# Designing a nanobody against a DUF5615 domain protein

The target is a DUF5615 domain-containing protein from Geodermatophilaceae.

Target sequence: MKLLLDEMIGPRVAQELRSRGFDAIAVAERADFRAVPDDAVLDLARVDGRVVVTVNVGDFVRLHQRSLTEGRQHSGIVMVTGQAFPQNRGFIGALVTALTAAAETSSLPGPGEIVYLRSASD

Starting nanobody, numbered sequentially along the chain: QVKLQESGGGLVQPGESLTLSCAVSVRGLTILAMGWYRQAPGKQREMVASIYGDSYKVYLDSVKGRFTVSRDNTKNTVKLQMNSLKPEDTAIYYCNAFIRERDGIYEYWGQGTQVTVSS

Co-folded model of the target and the binder:
């Protein structure tokens, strides 16, 4: 499973996921990429077969709908809601744990799919 | 080792066209973004055209409508079609690439190719 984290998710999450053996990168790791629009993030992810992980649910729902209209399939999107993952001091740990669990249970999206990430229950 | 190799520069008359090409020698690595920058004598290097992923293109305002960037992912090549060239387009043109490596994203540059548009 290959992940691309959007700009609102800091590079620490990608670093923690890599330490757990996952292939994760974040656009926030490069200043050159932080200014790119959300539709460019989907293109970066597609060229490397990456699932996008985003807290910007509204914009990525709109981009998903556009991909259906234009017939240009993305490589999968994971939606991280503030309700399920409040951006408090535990955000990084909760997000890393939930993404790890979703990968281990094959709950991450395939191409063209969106998934709303659930916090880890176990 | 990552290597970038530019070609296609030269001397042309105003209004003519050139195609710059840059081949990126990588094995098993993904190129996330590719592009073209230029530097005229006494000026700062500036972005001319970039492509992020396989389709998101950004252009310097002064070349928009005249220049077209494209990439061929099977050959790891980026091209810049430069139409309606003007003397102010005279510069050394550099290709670059952002490549995903294990620990992050790394930027690489070619050595540059001269484009001269006679006045």

Every structure and ranking here reflects how a prediction model sees the interface, and none is a laboratory measurement.

## CDR3 and the target's R30 to F33 stretch

The first design combines F98→I and R102→P in the binder's CDR3. F98 rests against target R30, D32 and F33, while R102 only grazes target R18. It ranks lower than the start, which remains the running best. The model cannot place the variant reliably, so there are no new contacts to read, and either substitution could be responsible.

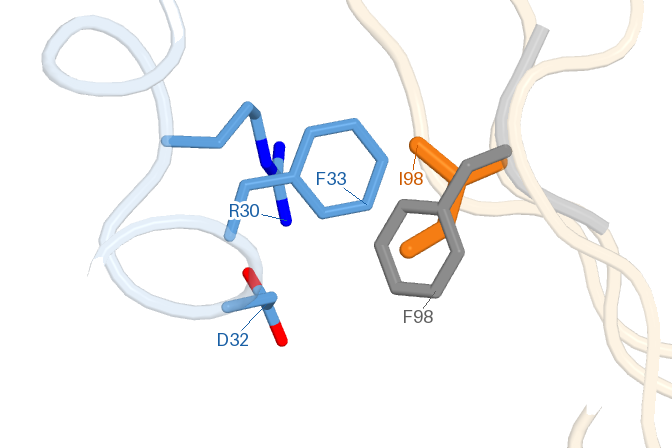
F98→I laid onto the earlier pose by target R30, D32 and F33, with the old side chain gray, the new one orange and target residues blue. Throughout, dashed lines are the polar contacts of just the one model drawn; the discussion ignores those that don't recur across predictions.

Next come Y56→N, F98→Y and D103→Y. Besides F98, this changes Y56, which lies against target P37 and A40 and hydrogen-bonds through its backbone to D43, and D103, which brushes target R18 and E29. The design ranks lower, with an uncertain pose. Losing the Y56 ring may cost useful packing, but the three effects cannot be separated.

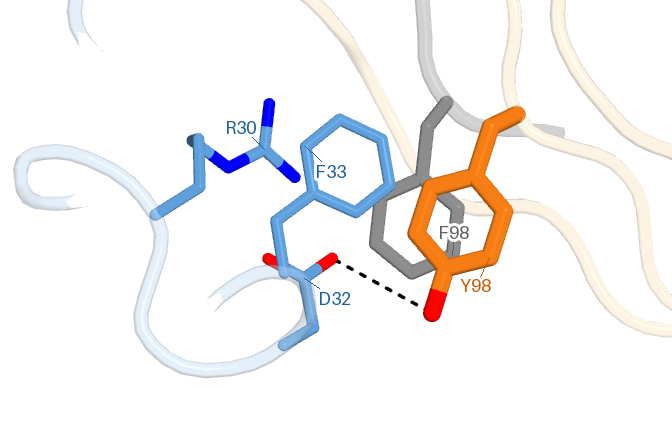
F98→Y beside target R30, D32 and F33.

F98→E alone puts a carboxylate where the ring meets target R30, D32 and F33. This ranks lower and gives no dependable binding mode. An acid could pair with R30, but it would also sit near D32 and cover F33 poorly, which may be the larger effect.

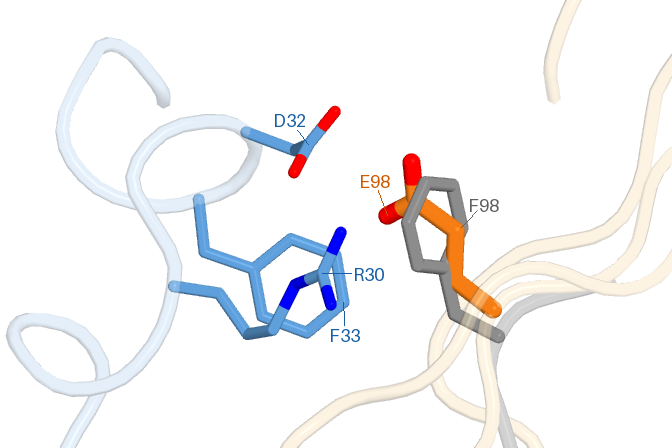
F98→E laid onto the earlier pose near target R30, D32 and F33.

F98→I by itself offers the same three target residues a smaller, branched hydrocarbon. The result ranks lower, again without a settled pose. In the starting loop, then, keeping this position hydrophobic is not enough.

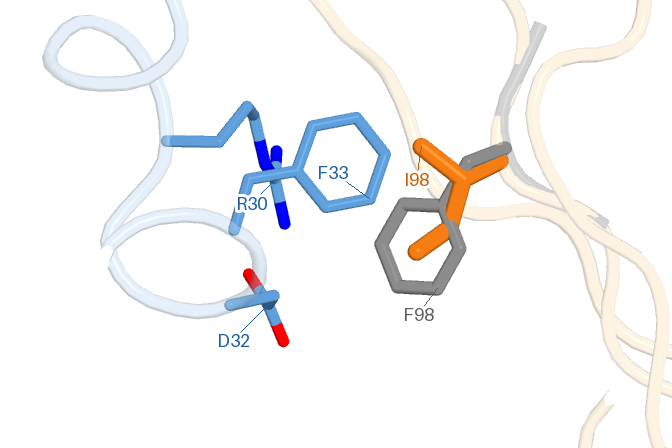
F98→I laid onto the earlier pose against target R30, D32 and F33.

The pair I105→Q and E107→W changes the far end of CDR3. I105 leans on target R30 and F33 and makes a backbone hydrogen bond to R30. E107 forms a salt bridge with that same arginine, though it lies close to the like-charged D32. The design ranks lower, and its placement is unreliable. Giving up a nonpolar contact and a charge pair together is a plausible cause.

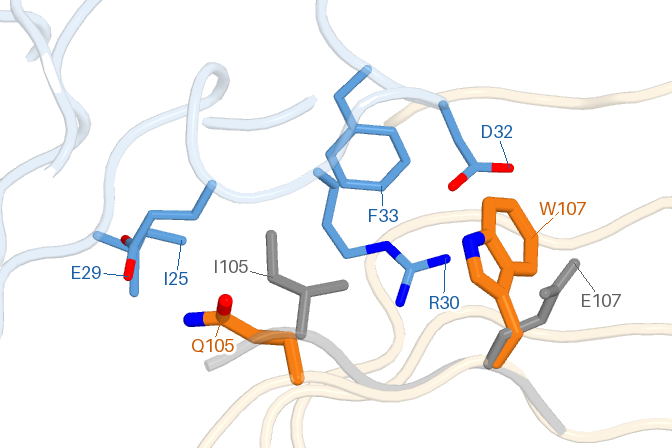
I105→Q and E107→W laid onto the earlier pose near target I25, R30, D32 and F33.

Another design carries I31→A, F98→M and E107→R. I31 only skims target V47, while F98 and E107 both engage target R30. It ranks lower, with no clear docking geometry. Reversing the charge at 107 would set one arginine against another, although that substitution is not tested alone.

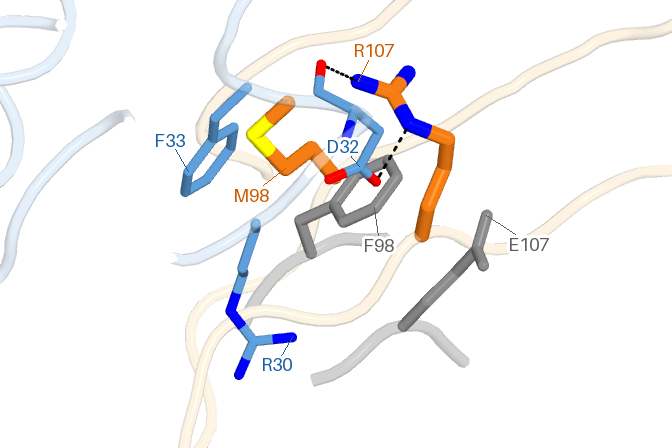
F98→M and E107→R near target R30, D32 and F33.

## The target's D43 to D48 helix and neighboring contacts

T30→K, D54→E and R100→K touch all three CDRs. T30 sits on target V47 and D48, hydrogen-bonding to the latter. D54 pairs with target R46 and R72 but lies near D43. R100 pairs with target D23 and D48 and rests on I25, close to the positive K2 and R50. The combination ranks lower and cannot be positioned with confidence. Two substitutions preserve charge, so side-chain reach may matter, or the long lysine may not fit at binder position 30.

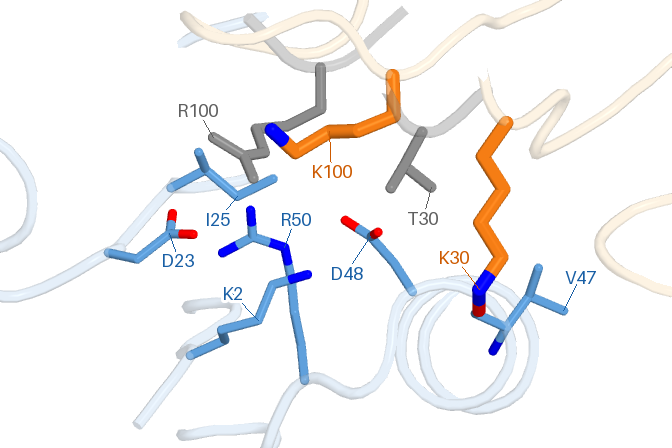
R100→K and T30→K near target D23, I25, V47, D48 and R50.

T30→S, I105→T and E107→S install small hydroxyl side chains. The old threonine contacts target V47 and D48, and the other two hold target R30. This design ranks lower, its pose unresolved. Serine keeps the hydroxyl of T30, so the CDR3 substitutions look the likelier culprits.

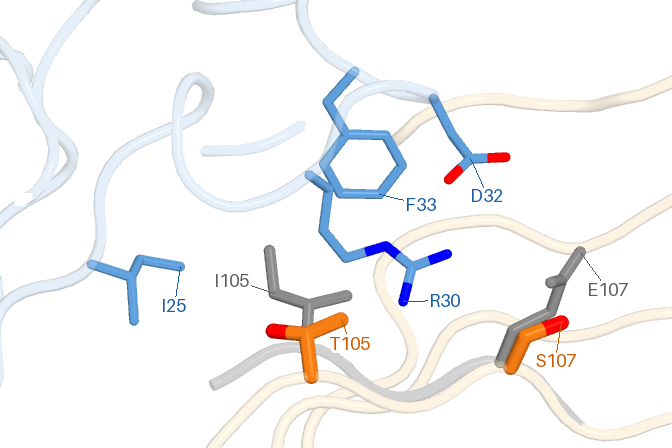
I105→T and E107→S laid onto the earlier pose by target I25, R30, D32 and F33.

In CDR2, G53→Y, D54→E and Y56→K come together. G53 lies just within reach of target D43, L44 and V47, D54 pairs with target R46 and R72, and Y56 covers target P37 and A40. The ranking is lower, and no trustworthy complex emerges. Crowding at 53 and loss of the ring at 56 are both possible reasons.

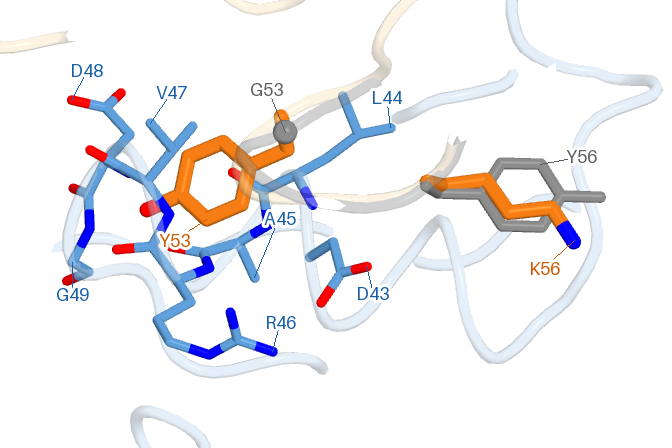
Y56→K and G53→Y laid onto the earlier pose along target D43 to G49.

G53→Q tests that glycine alone, at its light contact with target D43, L44 and V47. It ranks lower, with no firm placement. The loop may pass too close to the helix to accept a side chain comfortably, or it may need glycine's backbone freedom.

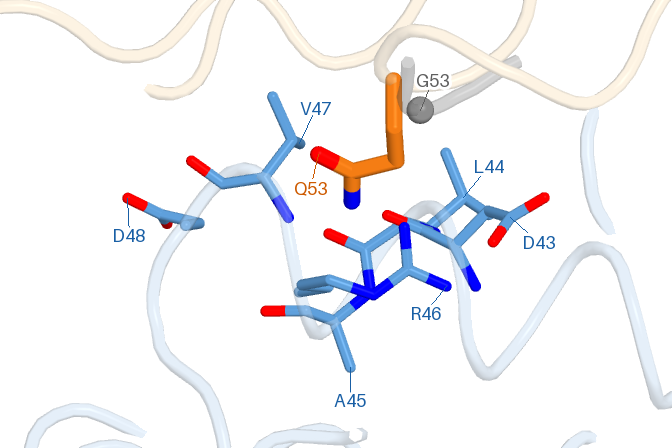
G53→Q laid onto the earlier pose beside target D43, L44 and V47.

## Around target F33, I25 and R18

L32→P, F98→M and I105→R replace three binder residues that all touch target F33, the latter two also meeting target R30. The design ranks lower and the pose is indeterminate. It probably disrupts the nonpolar cover over F33, while adding a positive charge near R30.

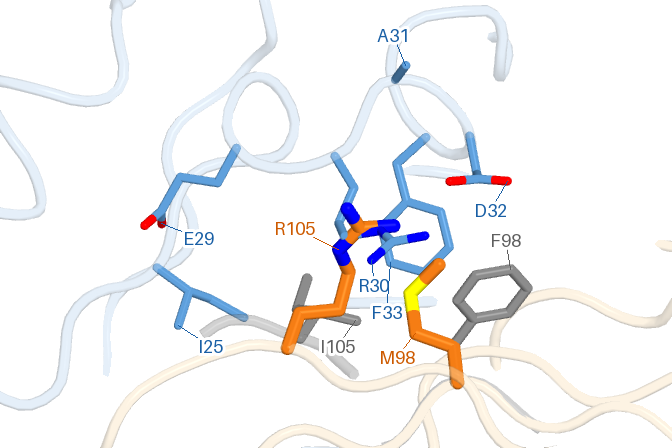
I105→R and F98→M laid onto the earlier pose near target E29, R30, D32 and F33.

G53→N, Y56→D and R100→I change the glycine by the target helix, the ring on target P37 and A40, and the arginine paired with target D23 and D48. This too ranks lower, without a usable pose. Since G53 has already proved sensitive, the result says little about position 100.

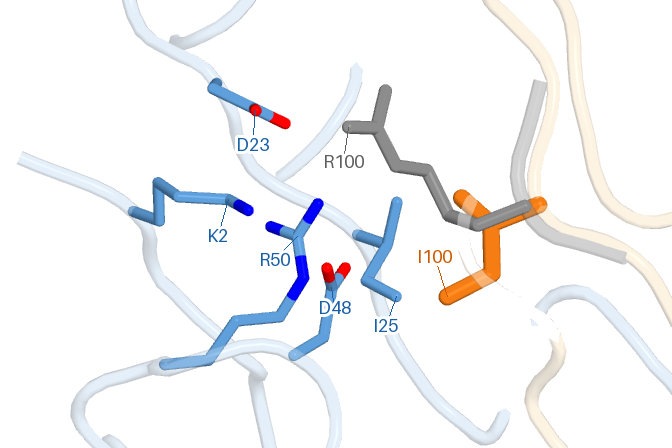
R100→I laid onto the earlier pose among target K2, D23, I25, D48 and R50.

R100→A, R102→G and D103→P remove three charges from CDR3. R100 has its salt bridges to target D23 and D48 but also neighbors K2 and R50, while R102 and D103 only brush target R18. The design ranks higher and becomes the running best, carrying all three substitutions forward.

A100 sits lightly by target I25, D48 and R50, and G102 still grazes R18. The P103 backbone hydrogen-bonds to target R18, and the D54 backbone gains a bond to target D43. The old salt bridges are evidently dispensable here. Relief of repulsion or a better loop shape could explain the gain, but no single substitution can be credited.

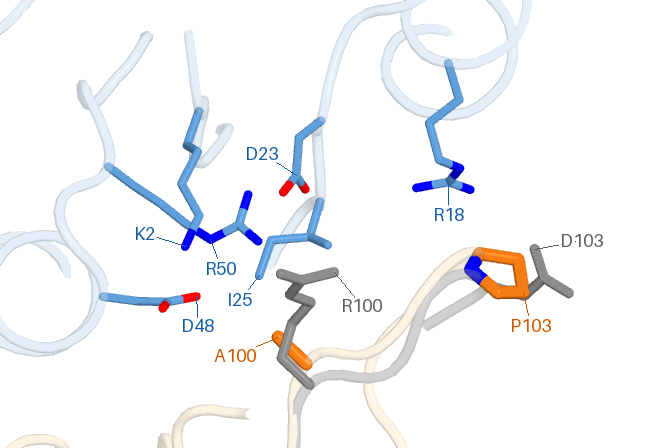
R100→A and D103→P with target K2, R18, D23, I25, D48 and R50.

On this background, F98→I again replaces the ring lying on target R30, D32 and F33. It ranks higher and joins the running best. I98 keeps R30 and F33 but leaves D32, which binder Y52 now rests against and hydrogen-bonds to. Binder E107 is also no longer close to D32.

The smaller side chain seems to let a better partner reach that aspartate. Because the identical substitution ranks lower in the starting design, its benefit apparently depends on the remodeled CDR3.

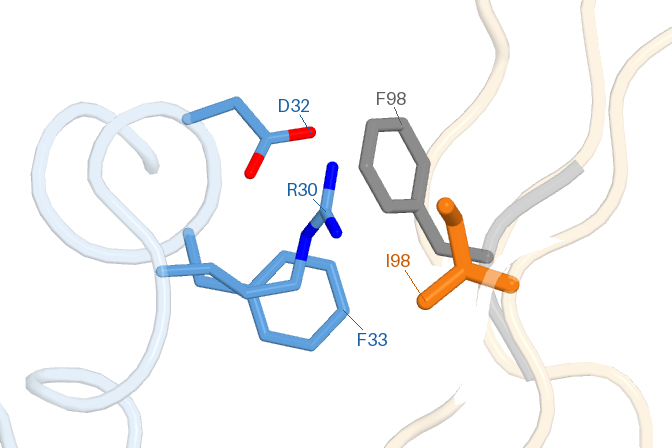
F98→I beside target R30, D32 and F33.

## CDR1 and CDR3 at target V47, D48 and I25

T30→S and P103→Q come next. T30 contacts target V47 and D48 and hydrogen-bonds to D48, while P103 has only a marginal hold on target R18 in the running best. The pair ranks higher, and both are kept.

S30 hydrogen-bonds to the backbone of target V47 while staying against D48. Q103 makes a backbone bond to target R18, and binder I105 now also reaches target E29. Dropping a methyl group may let the hydroxyl at 30 settle closer to the helix end, though the gain could equally come from position 103.

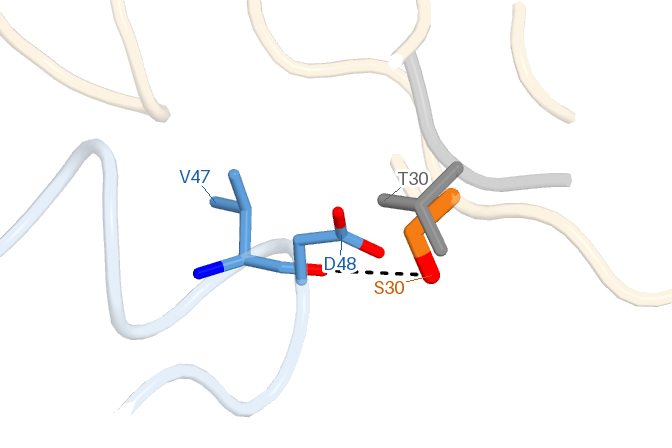
T30→S at target V47 and D48.

Q103→D, I105→Y and E107→Q alter the residue bonded to target R18, the isoleucine spanning target I25, E29, R30 and F33, and the salt bridge to R30. The design ranks far lower, so the running best stands.

D103 lies against target R18 without the hydrogen bond. Y105 moves to target L4, I25, F33, L44 and D48, bonding to D48, and Q107 touches target F33 and bonds to the D32 backbone. Binder S30 loses its contacts, and L32 trades target F33 for V47. The binder seems to have shifted, and its new contacts apparently do not make up for releasing target R30.

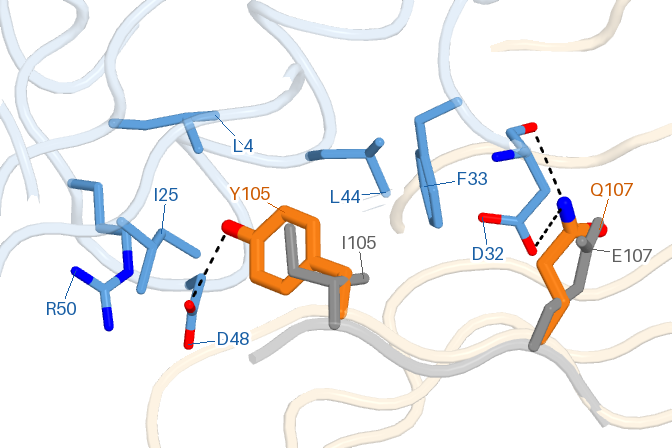
I105→Y and E107→Q, with the old binder laid onto the new pose, near target L4, I25, D32, F33, L44 and D48.

Binder S30→R replaces the serine that bonds to the target V47 backbone and rests on D48. It ranks far lower and is dropped. Although an arginine might be expected to pair with D48, it makes no consistent contact with the target. This spot likely suits a short hydroxyl side chain better than a long cation.

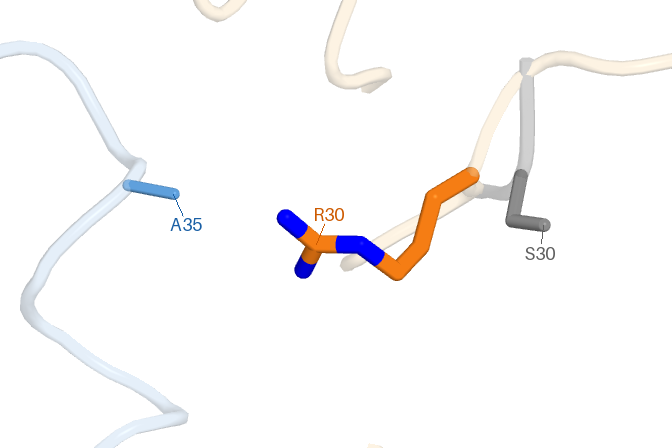
Binder S30→R, with the old binder laid onto the new pose and target A35 drawn.

G53→T and A100→L enlarge the glycine near target D43, L44 and V47 and the alanine now resting on target I25. The ranking is far lower. T53 lies against target D43 and L44 and bonds to D43, while L100 still touches only I25. Binder Y56 gains a bond to the target A35 backbone. S30 swaps its V47 bond for one to D48, and both S30 and L32 lose their packing on D48. The added bulk may nudge CDR1 out of position, though neither substitution is isolated.

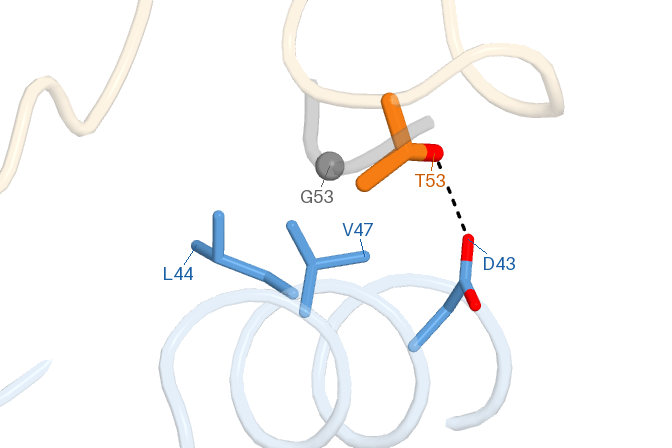
G53→T against target D43, L44 and V47.

## What the target wants

The best design overall carries T30→S, F98→I, R100→A, R102→G and D103→Q. It ranks far higher than the start, and its interface is predicted with confidence.

Final sequence: QVKLQESGGGLVQPGESLTLSCAVSVRGLSILAMGWYRQAPGKQREMVASIYGDSYKVYLDSVKGRFTVSRDNTKNTVKLQMNSLKPEDTAIYYCNAIIAEGQGIYEYWGQGTQVTVSS

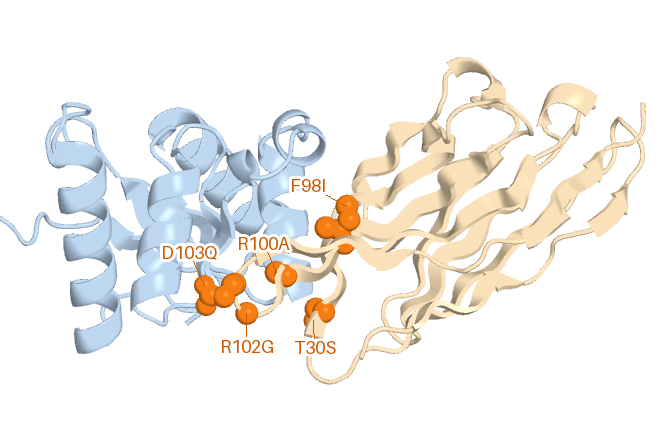
The final complex, with the target pale blue, the binder pale orange and side chains that differ from the start as orange spheres.

The predictions favor hydrophobic cover over target F33 and I25. Binder L32 and I105 reach both, while Y52 and I98 add to the cover on F33. Y52 also bonds to target D32, and the Y56 ring lies on target V36, P37 and A40. Isoleucine at 98 is preferred only once CDR3 is remodeled, with small A100 and G102 and an uncharged residue at 103, whose backbone meets target R18.

Around that core, the favored design keeps acids at binder 107 and 54 for target R30 and R46, and short hydroxyls at 30 and 55 for the target V47 backbone and D43. Several of these positions change only in groups, or not at all, so their individual importance is inferred.

The predictions argue against a long basic residue at binder 30, an acid at 98 in the starting loop, and replacing G53. Every design that gives up Y56, I105 or E107 also ranks lower. Extra bulk and extra hydrogen bonds appear to be a poor trade when they displace the contacts already in place.